User: What surface does this small helical binder cover on its target, the glycine cleavage system H protein from Actinomycetota?
The target sequence: MTTPLELGGYEIRLDRRYHPDTHLWVQEVGDGRVRVGFDALTADTYGALAQLVMSPAGSAVGRGDEFGSLEAAKFVGPLTAPVSGVIAAVNAEVLADPETVLRDPYGHGWLAEFTVADGVGDLLEGEAAREWFADEVAAYRDKGLVAE
The starting binder: SNEEAAFMLKRMLNDQGLYEKFSEEQKEKIERFGEELNREARRVYRESLGVSSEERKRRVLEAVERKIAEQ

Folding the sequences together gives this model.
């Protein structure tokens, strides 16, 4: 059963975990690797990315450390690692065409994969992720960050 | 808008672990002067991409604190 779940007009996928402070989803892809990307709400909030830079494969990062940076019209700042580990891969497609993040944030718009050192910690999943995401969509609309 | 700029600044500061270092009075000024403060923070962040992450955090914090004091 693959009916898309939308909350307030934004898709959420519950086959993965979420880091609430950064709105990065974390999907286990086997063999101790996770894939990371932005959720649909955050991708829409940033809009078109002018620049996206990531540390190369082989870089060790701790949870909360920078693994890159991004620039959009009204934001510039770090990409902050949601897990501790080593960057196993960076998505060449989004580096070459950052608009892919907006077009397909849960699929082709993934950012990086990590070989995880300490597991996925206390990242949100299931009903907690659903409730958190619904609250975030409502809050972003209330602040005028996205269209109603 | 000023509200959108304040949100973006808070996100950038929080991503660097800096937002919690501001007093409540300073946080109120971030809300009130979001556009000016966000512009300054973005300028300093961009200028600091060639330095270490820790030095960039220090420069961003100092720049935002200084700009708040000017308000």
């Amino acid at each position: 059963m693959t009916t898309p779940l939308e909350l307030g007009g934004y898709e959420i996928r519950l086959d993965r975990r979420y880091h609430p402070d950064t709105h990065l989803w974390v999907q286990e892809v086997g063999d101790g690797r996770v894939r990371v990307g932005f959720d649909a709400l955050t991708a829409d909030t940033y809009g078109a990315l002018a620049q996206l830079v990531m540390s190369p494969a082989g870089s060790a990062v701790g949870r909360g450390d920078e693994f890159g940076s991004l620039e959009a019209a009204k934001f510039v700042g770090p990409l902050t690692a949601p897990v501790s580990g080593v960057i196993a891969a960076v998505n060449a497609e989004v580096l070459a065409d950052p608009e892919t993040v907006l077009r397909d944030p849960y699929g082709h718009g993934w950012l990086a994969e990590f070989t995880v050192a300490d597991g996925v910690g206390d990242l949100l999943e299931g009903e907690a992720a659903r409730e958190w995401f619904a609250d975030e969509v409502a809050a972003y609309r209330d602040k005028g960050l996205v269209a109603e | 808008s000023n509200e959108e700029a304040a949100f973006m600044l808070k996100r950038m500061l929080n991503d660097q672990g800096l937002y919690e270092k501001f007093s409540e009075e300073q946080k109120e000024k971030i809300e009130r002067f979001g556009e000016e403060l966000n512009r300054e923070a973005r300028r300093v962040y961009r200028e600091s991409l060639g330095v270490s992450s820790e030095e960039r955090k220090r420069r961003v914090l100092e720049a935002v604190e200084r700009k708040i004091a000017e308000q």

Reply: It covers the target strand from Phe75 to Pro78, the adjoining loop at Ala73 and Lys74, and nearby Thr22, Tyr46, Tyr140 and Leu145. The binder's first and third helices make most of the contacts, while its fourth reaches target Glu66. All structures and outcomes here come from computation, with no affinity measured. Each candidate is compared with the parent, the best design up to that point.

User: Is it true that Phe7→Tyr + Asn14→Thr + Arg56→Gln would leave binding unaffected?

Reply: No, predicted binding drops. In the parent, binder Phe7 rests against target Tyr140 and Leu145, binder Arg56 forms a salt bridge with target Glu66, and binder Asn14 has no lasting contact. Glutamine cannot keep that charge pair, but the candidate has no reliable placement, and the loss cannot be assigned to one replacement.

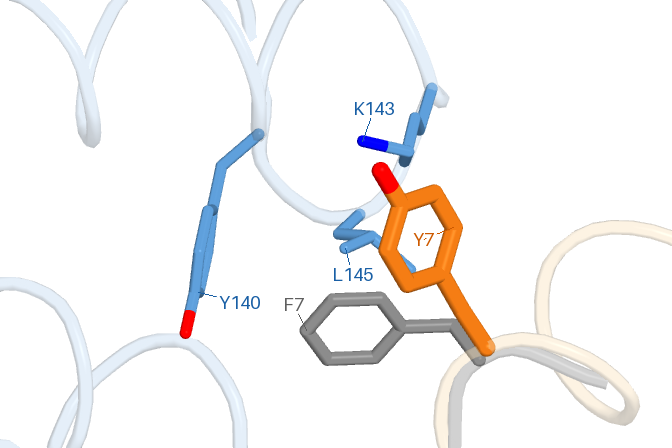
Phe7→Tyr, with the candidate overlaid on the parent's pose, shows the old side chain in gray, the new in orange, and target Tyr140, Lys143 and Leu145 in blue. Each close-up shows one of several predicted models, with close polar atoms joined by dashes; a bond that most other predictions lack is treated as absent in the text.

User: For Arg56→Tyr, which way does binding move?

Reply: Sharply downward, in the prediction, and the binding mode becomes uncertain. Tyrosine puts a neutral ring where a long, positive side chain meets target Glu66. Since nothing else is replaced, that salt bridge probably helps anchor the fourth helix.

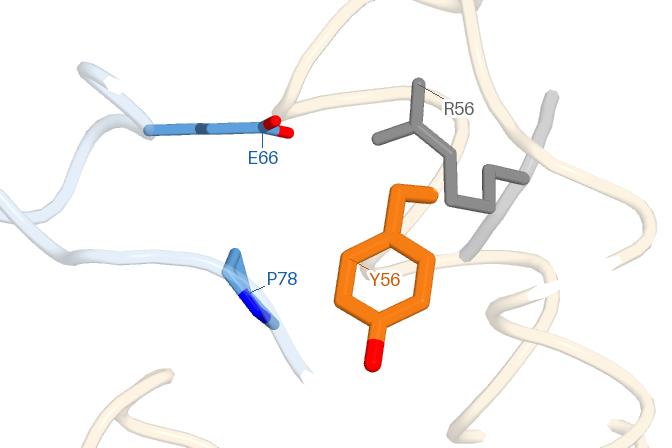
Arg56→Tyr is shown with target Glu66 and Pro78.

User: Suppose Glu3→Leu is introduced. What happens to binding?

Reply: Probably little change, as modelled. Binder Glu3 lies against target Lys143 without a salt bridge, and leucine only grazes it. Binder Phe7 picks up contact with that lysine, while binder Arg11 stops leaning on target Tyr46. The charge at position 3 seems dispensable. The parent stays.

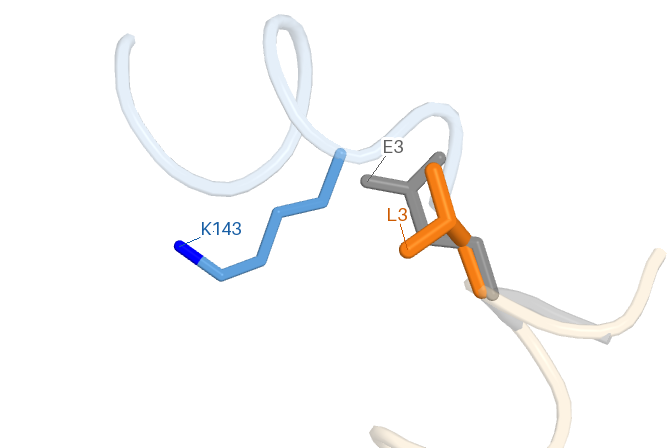
Leucine replaces Glu3 near target Lys143.

User: Up, down or flat: binding after Tyr45→Glu?

Reply: Down, by prediction. Binder Tyr45 lays its ring across target Val76, Gly77 and Pro78. The candidate cannot be placed with confidence, but a flexible, charged glutamate is presumably a poor cover for this largely nonpolar stretch.

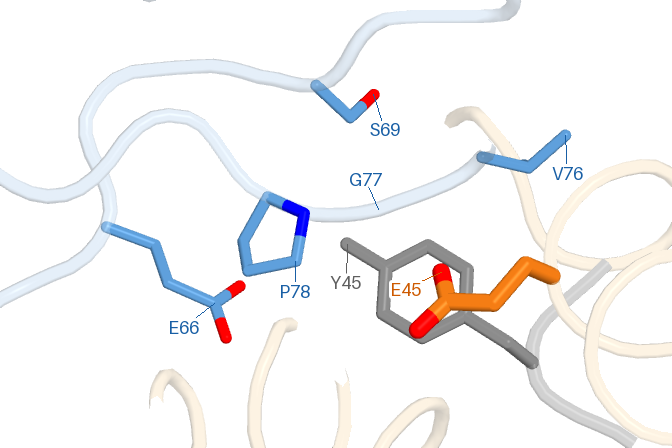
Tyr45→Glu appears beside target Glu66, Ser69, Val76, Gly77 and Pro78.

User: Would Glu4→Asn leave binding as it is?

Reply: No, it is expected to weaken. Binder Glu4 touches target Leu145 and forms a salt bridge with target Lys74. Asparagine is both shorter and neutral, and without a trustworthy pose, lost reach cannot be separated from lost charge.

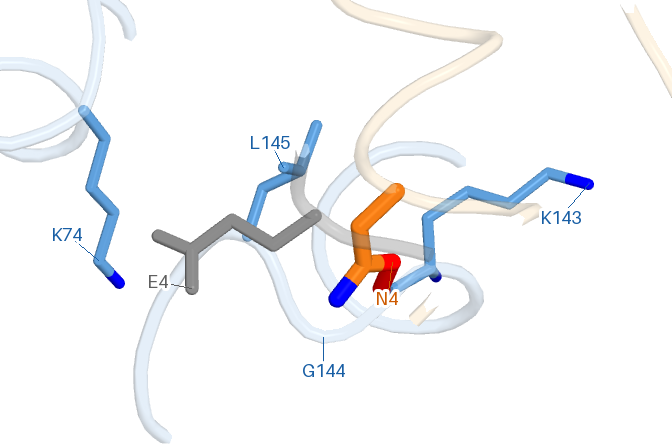
Glu4→Asn is drawn with target Lys74, Lys143, Gly144 and Leu145.

User: What direction does binding take with Asn38→Glu?

Reply: No real change is predicted. Binder Asn38 hydrogen-bonds to the backbone of target Lys74, whereas glutamate finds no regular partner. Binder Tyr45 gains contact with target Ser69, but binder Arg11 loses its backbone bond to target Thr22 and its packing against Tyr46, and binder Arg42 slips off target Lys74. The asparagine's bond appears optional, and the parent remains.

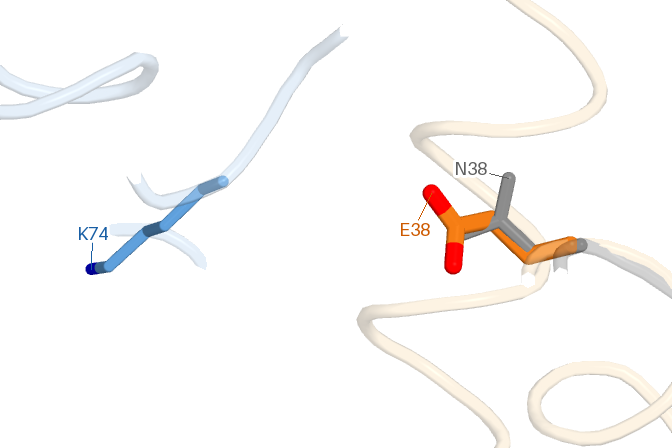
Asn38→Glu is shown near target Lys74.

User: What if the binder carries Glu4→Leu + Arg11→Tyr + Arg42→Leu?

Reply: Modelled binding weakens, with no dependable pose. Besides the Glu4 salt bridge, this removes binder Arg11, which hydrogen-bonds to target Tyr46, Tyr140 and the Thr22 backbone. It also removes binder Arg42, which bonds to the target's Ala73 backbone and runs along Lys74 to Val76. The new side chains are unlikely to rebuild that polar network, though their separate effects are unknown.

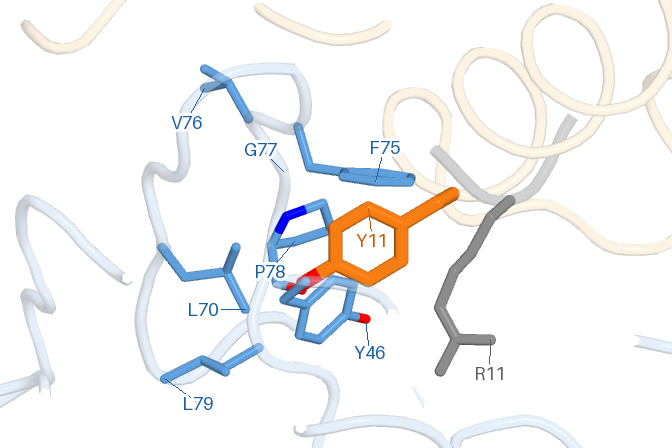
Arg11→Tyr is shown with target Tyr46, Leu70 and Phe75 through Leu79.

User: Glu3→Ala: up, down or flat?

Reply: Flat, as computed. Alanine gives up the contact with target Lys143 at no evident cost. Together with the leucine result, this suggests binder position 3 is a tolerant edge of the interface. The parent is kept.

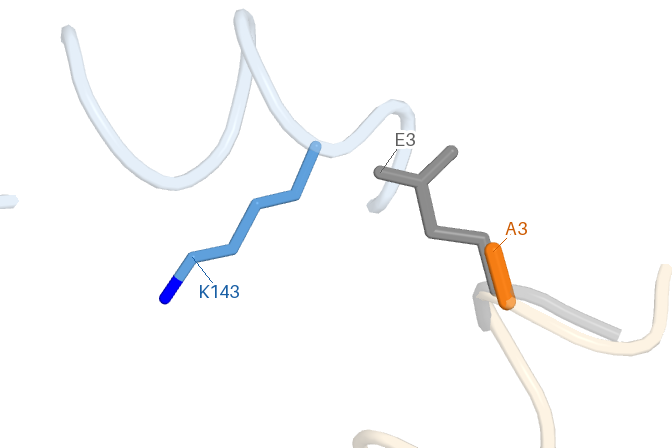
Alanine replaces Glu3 near target Lys143.

User: Is binding unaffected by Glu4→Asp + Tyr45→Gln + Arg56→Gln?

Reply: No, predicted binding falls steeply, leaving the placement unresolved. Aspartate keeps the charge but shortens the reach toward target Lys74 and Leu145. The glutamines remove the ring over target Val76 to Pro78 and the charge facing Glu66. Each position has already proved sensitive alone in the predictions, so all may contribute.

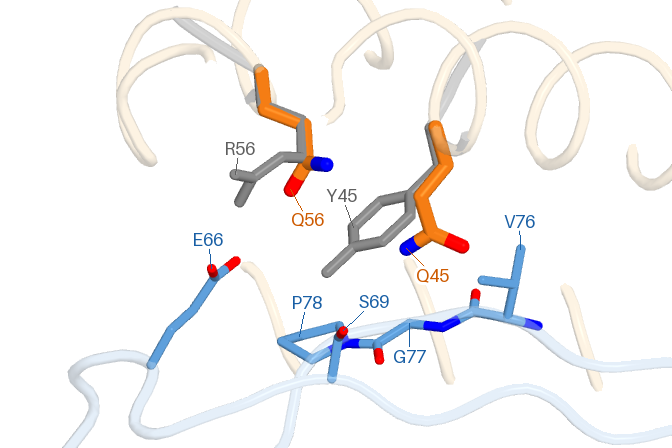
Tyr45→Gln + Arg56→Gln, with the candidate overlaid on the parent's pose, appear beside target Glu66, Ser69, Val76, Gly77 and Pro78.

User: For Met8→Ile, what is the direction of any change?

Reply: Downward: computed binding deteriorates. Binder Met8 nestles among target Thr45, Tyr46, Lys74 and Phe75. Isoleucine is also hydrophobic, but shorter and branched near the backbone. No convincing pose emerges, so it is only an inference that this site needs methionine's length and flexibility.

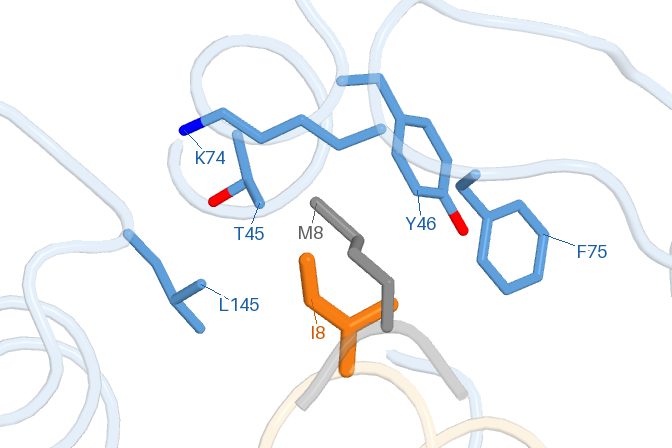
Met8→Ile is drawn with target Thr45, Tyr46, Lys74, Phe75 and Leu145.

User: Suppose we have Glu3→Ala + Met8→Ala + Asp15→Asn. What follows?

Reply: Binding would probably weaken, according to a prediction that settles on no clear pose. Glu3→Ala is neutral alone, which points to the other replacements. Alanine at binder position 8 would leave the space by target Phe75 unfilled. Binder Asp15 touches target Pro78 and makes a backbone hydrogen bond with Thr80, and asparagine's effect there is not isolated.

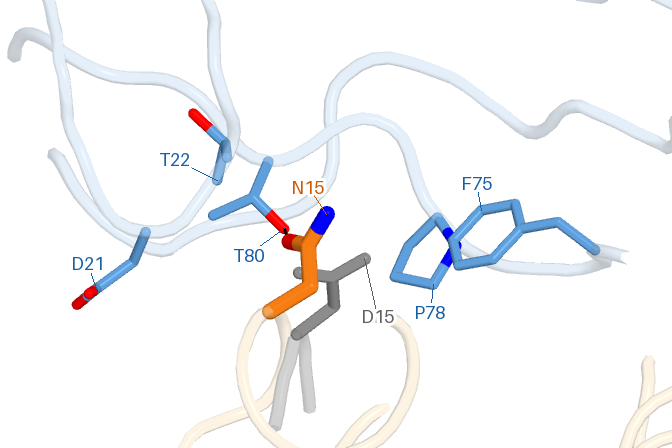
Asp15→Asn is shown with target Asp21, Thr22, Phe75, Pro78 and Thr80.

User: Up, down or flat after Gln16→Met?

Reply: Up, in the prediction. Both side chains at binder position 16 touch target Pro78, but methionine offers a nonpolar surface that plausibly suits the proline ring better than an amide does. Binder Met12 also gains contact with target Val76, and binder Tyr45 gains a hydrogen bond to target Ser69. This candidate becomes the parent.

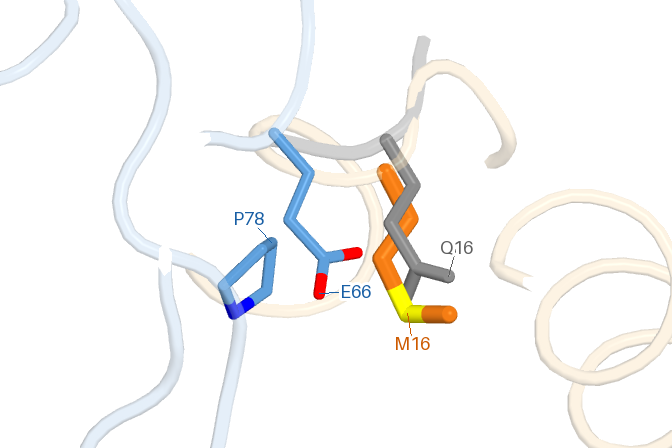
Gln16→Met appears with target Glu66 and Pro78.

User: Is it true that Asp15→Leu + Arg39→Glu + Val51→Leu would make no difference?

Reply: No, predicted binding rises greatly. Binder Leu15 keeps the Pro78 contact and the backbone bond with Thr80, and also reaches target Thr22 and Phe75. Binder positions 39 and 51 make no consistent target contact before or after. Leucine filling a largely nonpolar patch is the likeliest explanation, although no candidate isolates it.

The gain comes despite losing the salt bridge from binder Glu4 to target Lys74, the hydrogen bond from binder Arg11 to target Tyr140, and binder Met12's contact with target Val76. All three replacements enter the new parent.

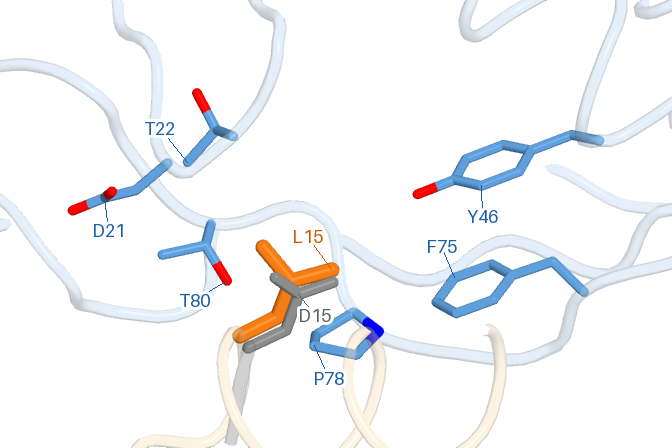
Asp15→Leu is shown with target Asp21, Thr22, Tyr46, Phe75, Pro78 and Thr80.

User: Which way does binding go with Phe7→Trp + Leu15→Val + Ser53→Thr?

Reply: Steeply downward, as modelled. The shorter binder Val15 keeps target Pro78 and the Thr80 bond but no longer reaches Thr22 or Phe75. Binder Thr53 merely touches target Glu66, where serine makes a hydrogen bond, and binder Tyr45 loses its packing against target Ser69.

Binder Trp7 adds contact with target Thr45, and the Glu4 salt bridge returns, along with smaller gains elsewhere, yet these do not compensate. The result fits a need for reach at position 15, without singling it out.

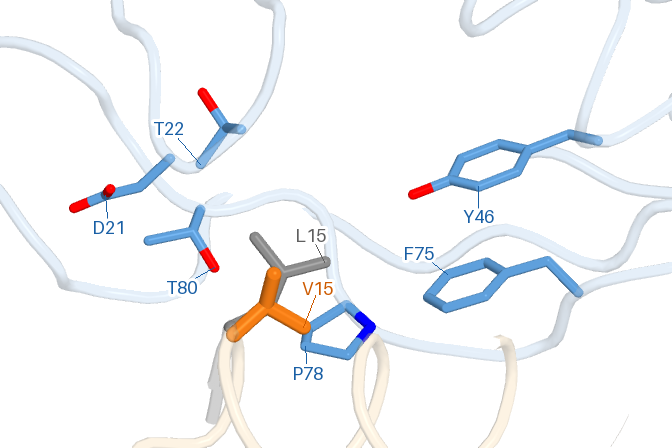
Leu15→Val is drawn with target Asp21, Thr22, Tyr46, Phe75, Pro78 and Thr80.

User: What would Phe7→Tyr + Tyr45→Val + Arg46→Lys do?

Reply: It is expected to weaken binding greatly. Binder Lys46 preserves the salt bridge with target Glu71 and the contact with Val76. Binder Tyr7 adds a hydrogen bond to target Tyr140 and touches Lys143, though binder Met8 loses target Thr45. Binder Val45 retains only target Val76, giving up Pro78 and the hydrogen bonds to Ser69 and the Gly77 backbone. That makes the missing ring the main suspect, consistent with the glutamate result.

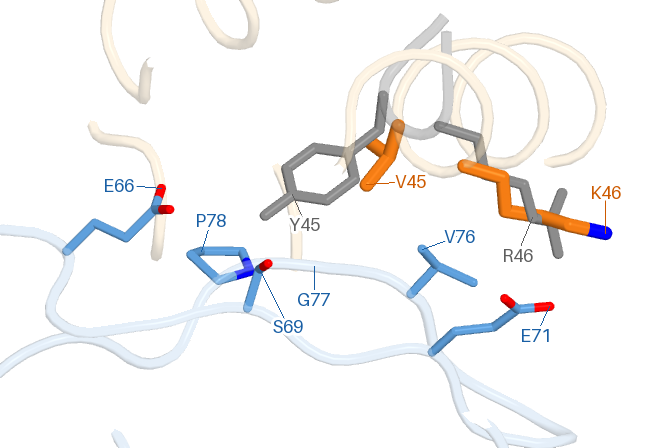
Tyr45→Val + Arg46→Lys appear with target Glu66, Ser69, Glu71, Val76, Gly77 and Pro78.

User: Up, down or flat: Phe7→Tyr + Leu15→Lys + Arg42→His?

Reply: Far down, by prediction, with no credible placement. Lysine would bring a charge to the patch that binder Leu15 covers, histidine may not reach target Val76 as binder Arg42 does, and tyrosine adds a hydroxyl near target Leu145. Any of these could matter.

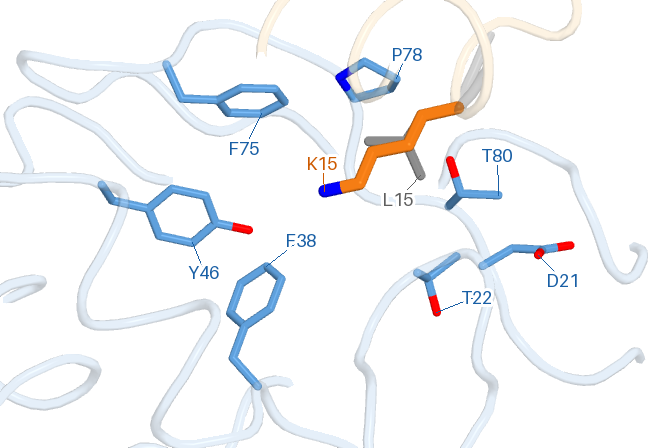
Leu15→Lys is shown with target Asp21, Thr22, Phe38, Tyr46, Phe75, Pro78 and Thr80.

User: Which design comes out best, and what does this target want?

Reply: The best carries Asp15→Leu + Gln16→Met + Arg39→Glu + Val51→Leu. Its interface is confidently modelled, and its predicted binding is far better than the starting binder's.
Its sequence: SNEEAAFMLKRMLNLMGLYEKFSEEQKEKIERFGEELNEEARRVYRESLGLSSEERKRRVLEAVERKIAEQ

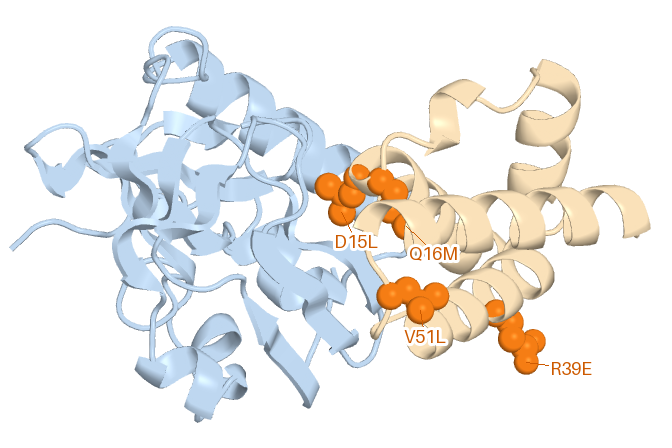
The final complex shows the target in pale blue and the binder in pale orange, with side chains that differ from the start as orange spheres.

The predictions favor nonpolar cover over the target's Phe75 to Pro78 strand: flexible methionines at binder positions 8 and 16, leucine at 15, and tyrosine at 45, whose ring spans the strand while it hydrogen-bonds to target Ser69. Binder Phe7 and Met12 extend that cover, though neither is tested alone.

Around this core, they favor keeping binder Arg56 opposite target Glu66 and glutamate at position 4 beside target Leu145. The best design also retains binder Arg11 bonded to target Thr22 and Tyr46, Arg42 against target Val76, Arg46 paired with target Glu71, and Ser53 bonded to target Glu66, with less direct evidence for each. Binder positions 3 and 38 tolerate the replacements tried.

The predictions argue against removing the charge at binder position 56, shortening the side chain at 4 or 8, or losing the ring at 45. More tentatively, they disfavor short or charged residues at 15.